The chemical problem with this target, the CdiI immunity protein domain-containing protein from Gimesia aquarii, is how to cover an aromatic patch on a very acidic protein. A binder has to fit nonpolar side chains against the rings while leaving the surrounding charges either paired or in water.

Target sequence: MSDDHRDDDDGMEESDPFLFGLFEHLFDDDYPLSEEVIQFRKDFTVKQLGDYLAEYKHYDRYVGEEAIHKWIMDKYSWLPHQIKELSWGELDFILRDNEINEAVQFGHDKYKSD

Starting design, a 72-residue minibinder: SSLPQRIFDEVAAYFRDFADKNPGPDAPAKVRQLGRQAIKYYLKKYPPDKAAAIRVGVKFAVFQVVKEIRKR

At the start, Pro4, Gln5 and Phe8 on binder helix 1 and Val56 and Phe60 on helix 3 gather around target Phe40. Further along helix 3, Phe63 lies against target Phe44, and a run of polar and basic residues reaches target Gln48 and the target's C-terminal tail. All structures and changes in binding here come from computation, not experiment. Each variant is compared with its parent, the best design up to that point.

## Variant 1: R70K

R70K is superior by the score and becomes the parent. Near the end of helix 3, the arginine forms a salt bridge with target Asp114 and hydrogen bonds to the backbone of target Tyr111 and Ser113. Lysine keeps all of these and also rests against Tyr111. The gain may come from its flexible methylene chain finding the tyrosine while its charge stays paired.

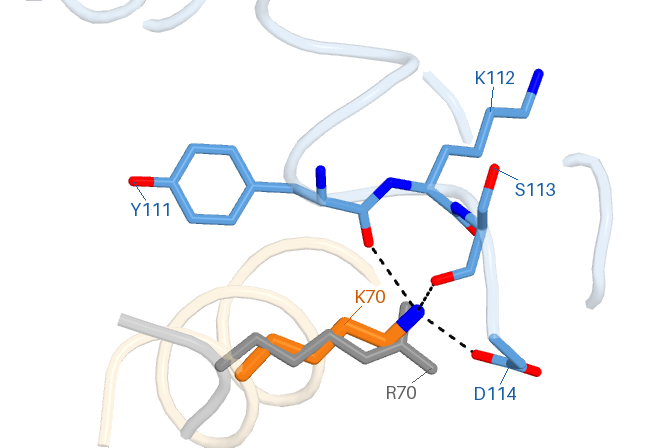
R70K, with the old side chain in gray, the new one in orange, and target Tyr111, Lys112, Ser113 and Asp114 in blue. Only one of the repeated predictions is pictured each time, with dashes for its possible hydrogen bonds; the text follows the consensus of the predictions, so the two can differ.

## Variant 2: F60W

With F60W, the design is far inferior by the score. Binder Phe60 sits in the middle of the helix 3 contact face, among target Pro17, Phe40, Arg41 and Phe44. Tryptophan leaves the complex without a reliable predicted arrangement, so there are no new contacts to inspect. A reasonable inference is that the indole is too bulky for this spot.

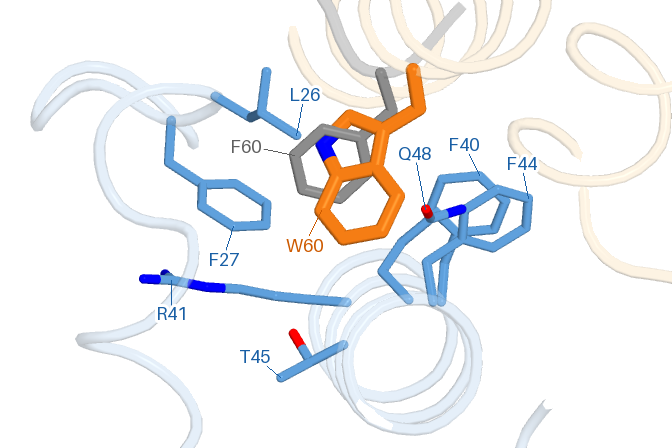
F60W beside target Leu26, Phe27, Phe40, Arg41 and Phe44.

## Variant 3: L3F, R32Y and G57A

Together, L3F, R32Y and G57A are inferior by the score. Binder Phe3 gains a backbone hydrogen bond with target Glu36, and binder Ala57 makes fuller contact with target Phe40 than glycine does. On helix 2, however, Arg32 gives up its salt bridge to target Asp114 and its packing with target Met12 and Glu13, while the tyrosine only grazes target Ser113.

Some helix 3 contacts with the target's N-terminal stretch also go. Losing the charge pair could explain the result, but the three mutations are not separated here.

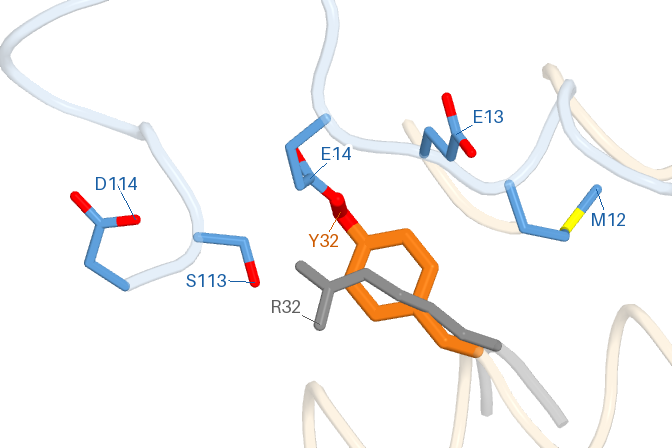
R32Y with target Met12, Glu13, Glu14, Ser113 and Asp114.

## Variant 4: F63I

F63I turns out far inferior by the score. The parent's ring on helix 3 spans target Ser15, Asp16, Pro17, Phe44 and Gln48, whereas isoleucine reaches only target Leu26. The binder shifts, losing contacts with target Met12 and bringing its own Lys67 near the like charge of target Lys47. A branched aliphatic group apparently cannot replace the broad, flat face of phenylalanine.

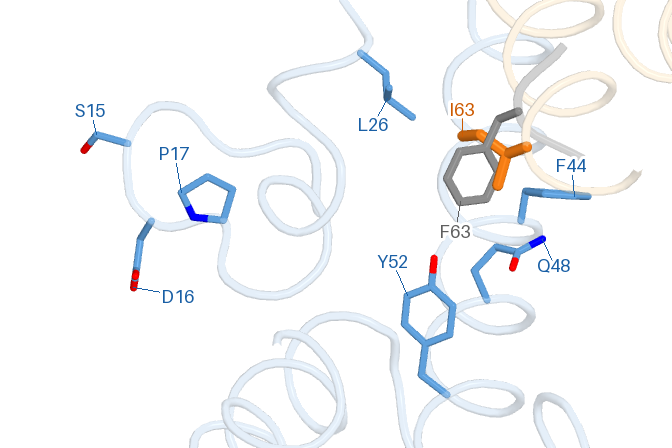
F63I among target Ser15, Asp16, Pro17, Leu26, Phe44 and Gln48.

## Variant 5: Q5E

Q5E is level with the parent by the score and is not kept. Glutamine and glutamate both lie against target Phe40 from helix 1. They are nearly the same shape, so this contact probably depends more on the carbon chain than on the charge at its tip.

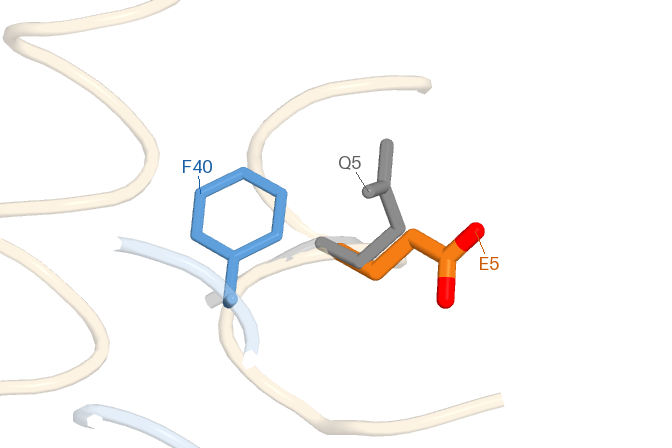
Q5E next to target Phe40.

## Variant 6: F63N

By the score, F63N is far inferior to the parent. The phenylalanine's contacts, including target Pro17 and Phe44, give way to a complex that cannot be modelled with confidence. Asparagine is small and polar, but nonpolar isoleucine also fares badly here, which suggests that the ring's size and shape matter as well as its hydrophobicity.

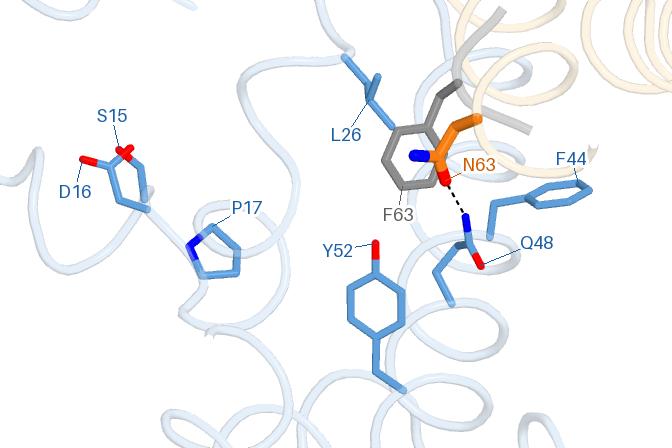
F63N with target Ser15, Asp16, Pro17, Phe44, Gln48 and Tyr52.

## Variant 7: Y41D

Y41D is far superior by the score, and it joins R70K in the new parent. Neither tyrosine nor aspartate at this helix 2 position makes a lasting contact with the target, yet the binder repositions. Its Phe60 now meets target Leu26 and Phe27, and its Phe63 also reaches Leu26. Meanwhile, binder Arg32 and Lys59 leave target Met12, and Phe60 leaves target Pro17.

The leucine and phenylalanine may offer a better hydrophobic surface than the target's acidic N-terminal stretch. The contacts do not explain how the mutation brings about that move.

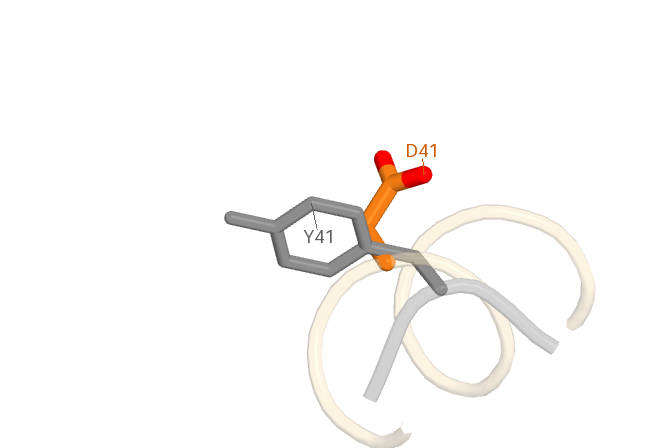
Y41D, with no target residue near enough to be drawn.

## Variant 8: V56Y

V56Y gives a variant that is inferior by the score. On helix 3, valine touches target Val37, Phe40 and Arg41. Tyrosine keeps these, adds target Leu33 and hydrogen bonds to Arg41. But the binder slides back toward target Met12 and Ser15, and its Phe60 and Phe63 lose their hold on the target's Leu26 and Phe27 patch. That loss seems to outweigh the richer local contacts.

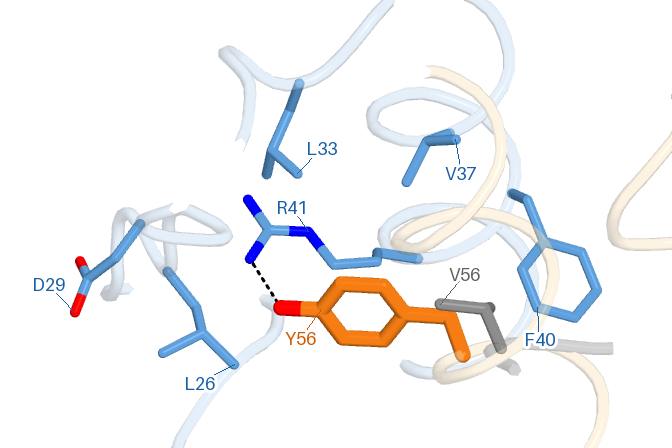
V56Y against target Leu33, Val37, Phe40 and Arg41.

## Variant 9: P4K

The P4K variant is far inferior by the score. Proline, at the start of helix 1, nestles against target Glu36, Val37 and Phe40, and with lysine no dependable binding mode emerges. Proline's compact ring suits both the first turn of a helix and a close nonpolar contact. A long, charged side chain probably serves neither as well, even with a glutamate nearby.

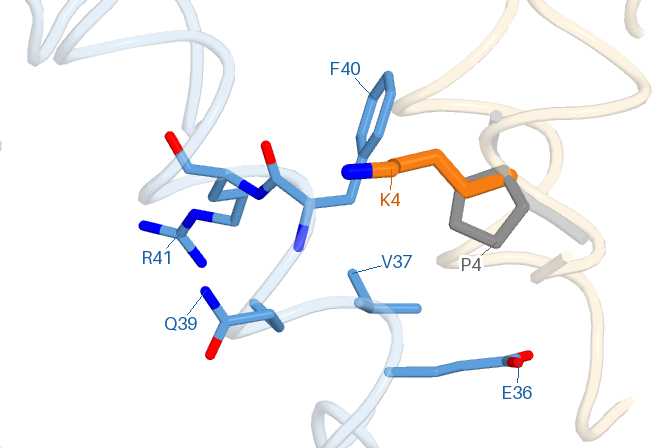
P4K laid onto the parent's pose, with target Glu36, Val37 and Phe40.

## Variant 10: R36E, V56Y and F60A

The combination of R36E, V56Y and F60A is superior by the score, and all three are carried forward. Position 36 on helix 2 has no persistent target contact before or after. Binder Tyr56 keeps the valine's partners, adds target Phe27, Asp29 and Leu33, and hydrogen bonds to target Arg41. Binder Ala60 still touches target Phe27, Phe40 and Phe44, though no longer Leu26 or Arg41.

Elsewhere, binder Phe8 leaves target Phe44, binder Lys70 loses its hydrogen bond to the target Tyr111 backbone, and binder Lys71 loses a salt bridge to target Glu55. Since V56Y alone is inferior, its companions must matter. Shrinking residue 60, one helical turn away, may make room for the tyrosine, but that effect is not separated from R36E.

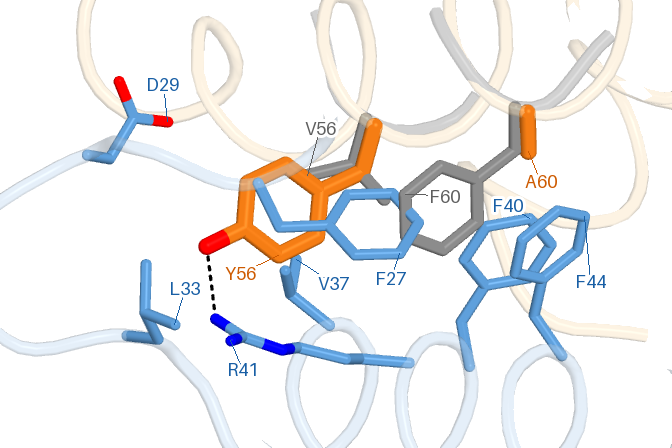
V56Y and F60A with target Phe27, Asp29, Leu33, Phe40, Arg41 and Phe44.

## Variant 11: E10D, D49E and A52P

E10D, D49E and A52P leave the score essentially unchanged, so the parent stays. The two acid swaps, on helices 1 and 3, preserve charge at positions with no stable target contact. Binder Ala52 skims target Asp29, Leu33 and Val37, and proline settles more firmly on Leu33, with no evident net benefit.

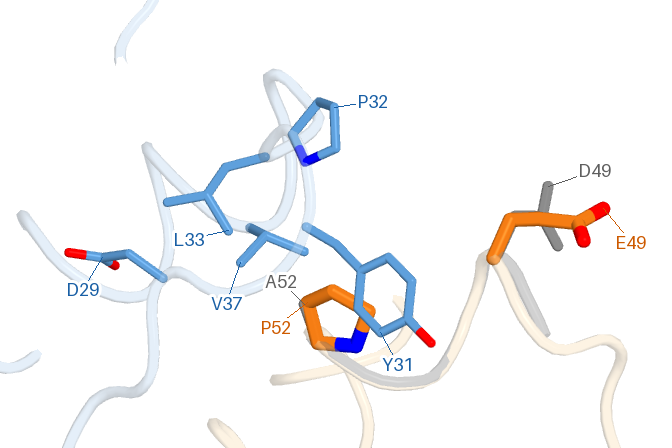
A52P and D49E with target Asp29, Tyr31, Pro32, Leu33 and Val37.

## Variant 12: F8S

F8S roughly ties with the parent by the score and is not adopted. Serine on helix 1 still touches target Phe40, as the phenylalanine does, although binder Ala60 loses contact with target Phe27. The large ring appears dispensable here, perhaps because several other binder residues also cover Phe40.

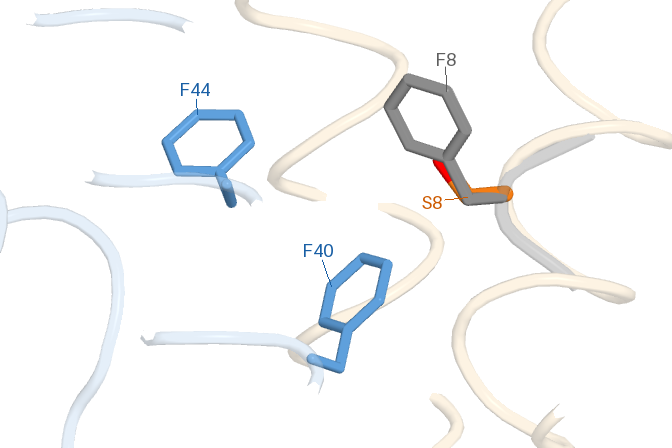
F8S near target Phe40 and Phe44.

## Variant 13: Y56V

The reversion Y56V is comparable by the score, and the parent keeps its tyrosine. Valine holds on to target Phe27, Val37, Phe40 and Arg41 but gives up Asp29, Leu33 and the hydrogen bond. Binder Lys59 picks up a contact with target Phe27. The tyrosine's extra reach evidently adds little, which points to F60A, R36E or both as the source of the gain in variant 10.

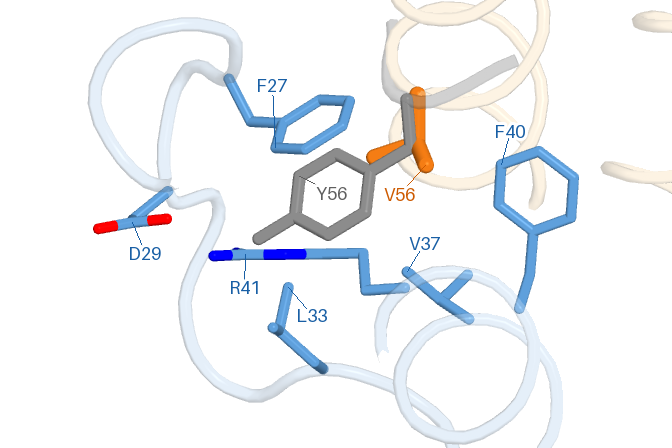
Y56V among target Phe27, Asp29, Leu33, Val37, Phe40 and Arg41.

## Variant 14: K70E

Reversing a charge with K70E makes no real difference by the score, and lysine stays. In this parent, binder Lys70 simply leans on target Tyr111, without the salt bridge seen in variant 1. Glutamate only brushes target Lys110 and Tyr111. The position seems to matter less now that the interface has rearranged.

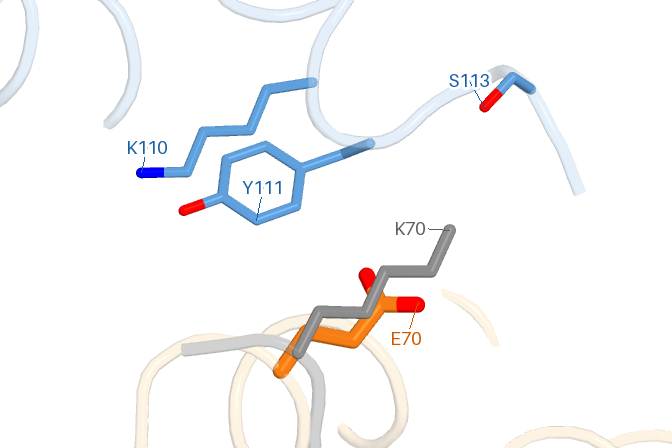
K70E beside target Lys110, Tyr111 and Ser113.

## Variant 15: R55K

R55K is neither superior nor inferior by the score, so it is left out. Arginine on helix 3 pairs with target Asp29, while lysine pairs with the neighboring Asp30. With consecutive aspartates on offer, this target loop can apparently accommodate either basic side chain.

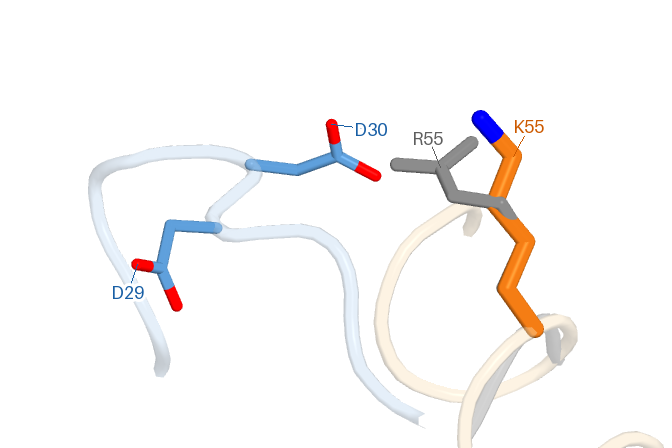
R55K with target Asp29 and Asp30.

## Variant 16: K59R

By the score, K59R is on a par with the parent, which is retained. Both side chains reach from helix 3 to form a salt bridge with target Asp28. Arginine adds contact with target Leu26, while binder Tyr56 loses its hydrogen bond to target Arg41. These changes may cancel, or both may be minor.

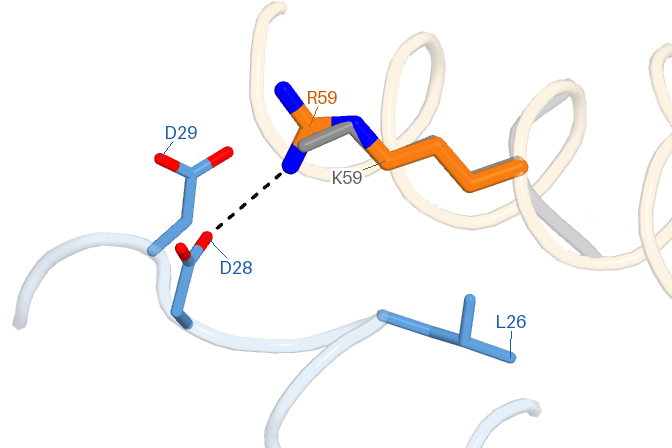
K59R near target Leu26, Asp28 and Asp29.

## Variant 17: R32H

R32H comes out about even by the score and is not carried forward. Arginine and histidine alike make only glancing contact with target Ser113. This helix 2 position no longer has the packing and salt bridge it has in the parent of variant 3, so there is probably little left to lose.

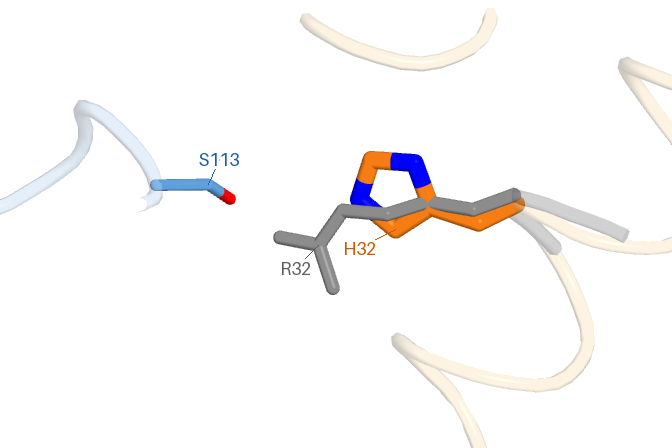
R32H next to target Ser113.

## Variant 18: L3F

On its own, L3F is equivalent to the parent by the score, and leucine remains. Either residue at the start of helix 1 makes only marginal contact with target Glu36. This hints that R32Y or G57A accounts for the decline in variant 3, although the parents differ.

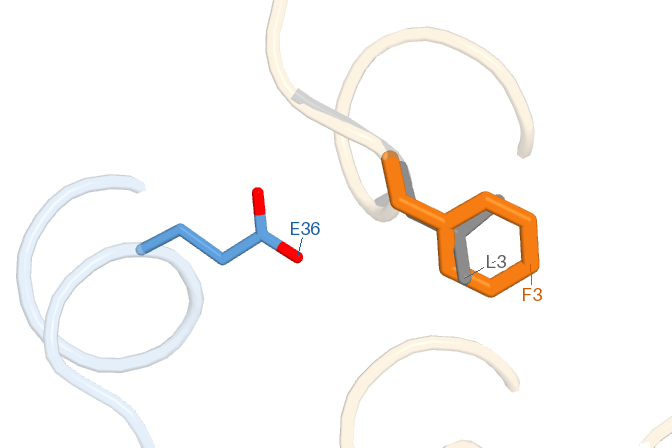
L3F beside target Glu36.

## Variant 19: A52I, Y56W and K67H

Combining A52I, Y56W and K67H makes the design far inferior by the score. All three lie on helix 3. In the parent, Ala52 sits lightly near target Leu33, and Tyr56 fits among target Phe27, Val37, Phe40 and their neighbors. Binder Lys67 hydrogen bonds to target Gln48, pairs with target Asp51 and lies along target Tyr111.

The variant has no trustworthy predicted placement. Crowding from two larger side chains and loss of the lysine's charge pair are both plausible causes, and no single mutation can be blamed.

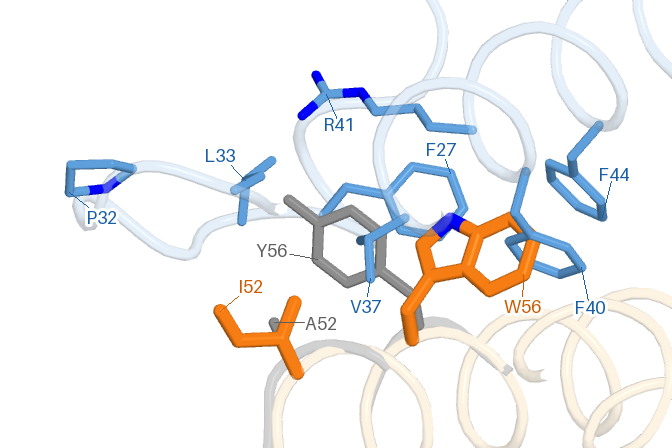
Y56W and A52I laid onto the parent's pose, with target Phe27, Leu33, Val37, Phe40 and Arg41.

## What the predictions favor

The best design is variant 10, which carries R36E, Y41D, V56Y, F60A and R70K. It is far superior to the start by the score, and its interface is predicted with confidence.

Final sequence: SSLPQRIFDEVAAYFRDFADKNPGPDAPAKVRQLGEQAIKDYLKKYPPDKAAAIRYGVKAAVFQVVKEIKKR

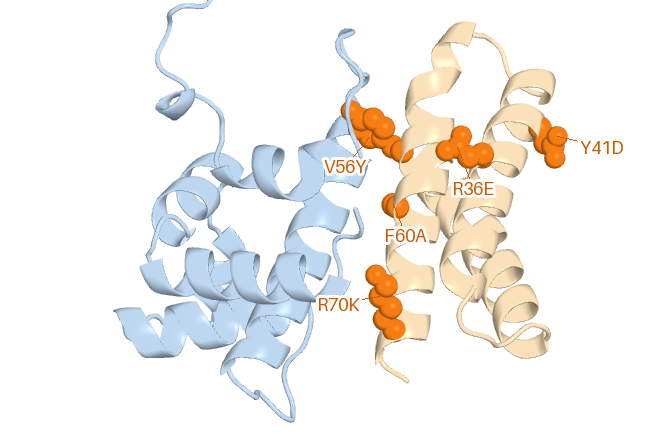
The whole final complex, with the target in pale blue, the binder in pale orange and the side chains that differ from the start as orange spheres.

The predictions favor a binder that lays helix 3 across target Leu26, Phe27, Phe40 and Phe44, with helix 1 also covering Phe40. Binder position 63 prefers phenylalanine, which ends up against target Phe23, Leu26, Phe44 and Gln48, and position 4 prefers proline to lysine. Alanine is enough at binder position 60 in the final design, and beside it either valine or tyrosine serves at 56. Aspartate at binder position 41 is strongly favored over tyrosine, apparently by an indirect route.

Around this core, binder Arg55, Lys59 and Lys67 pair with target Asp29, Asp28 and Asp51, respectively, and binder Gln64 hydrogen bonds to target Gln48. Lysine and arginine do about equally well at 55 and 59. Binder positions 3, 8, 32 and 70 tolerate the substitutions tried in the final design, as does position 5 in an earlier parent.

For predicted binding, the changes to avoid are tryptophan at 60, isoleucine or asparagine at 63, lysine at 4, and extra bulk at 52 and 56 combined with histidine at 67. Added local contacts also appear to be a poor trade when they draw the binder away from target Leu26 and Phe27.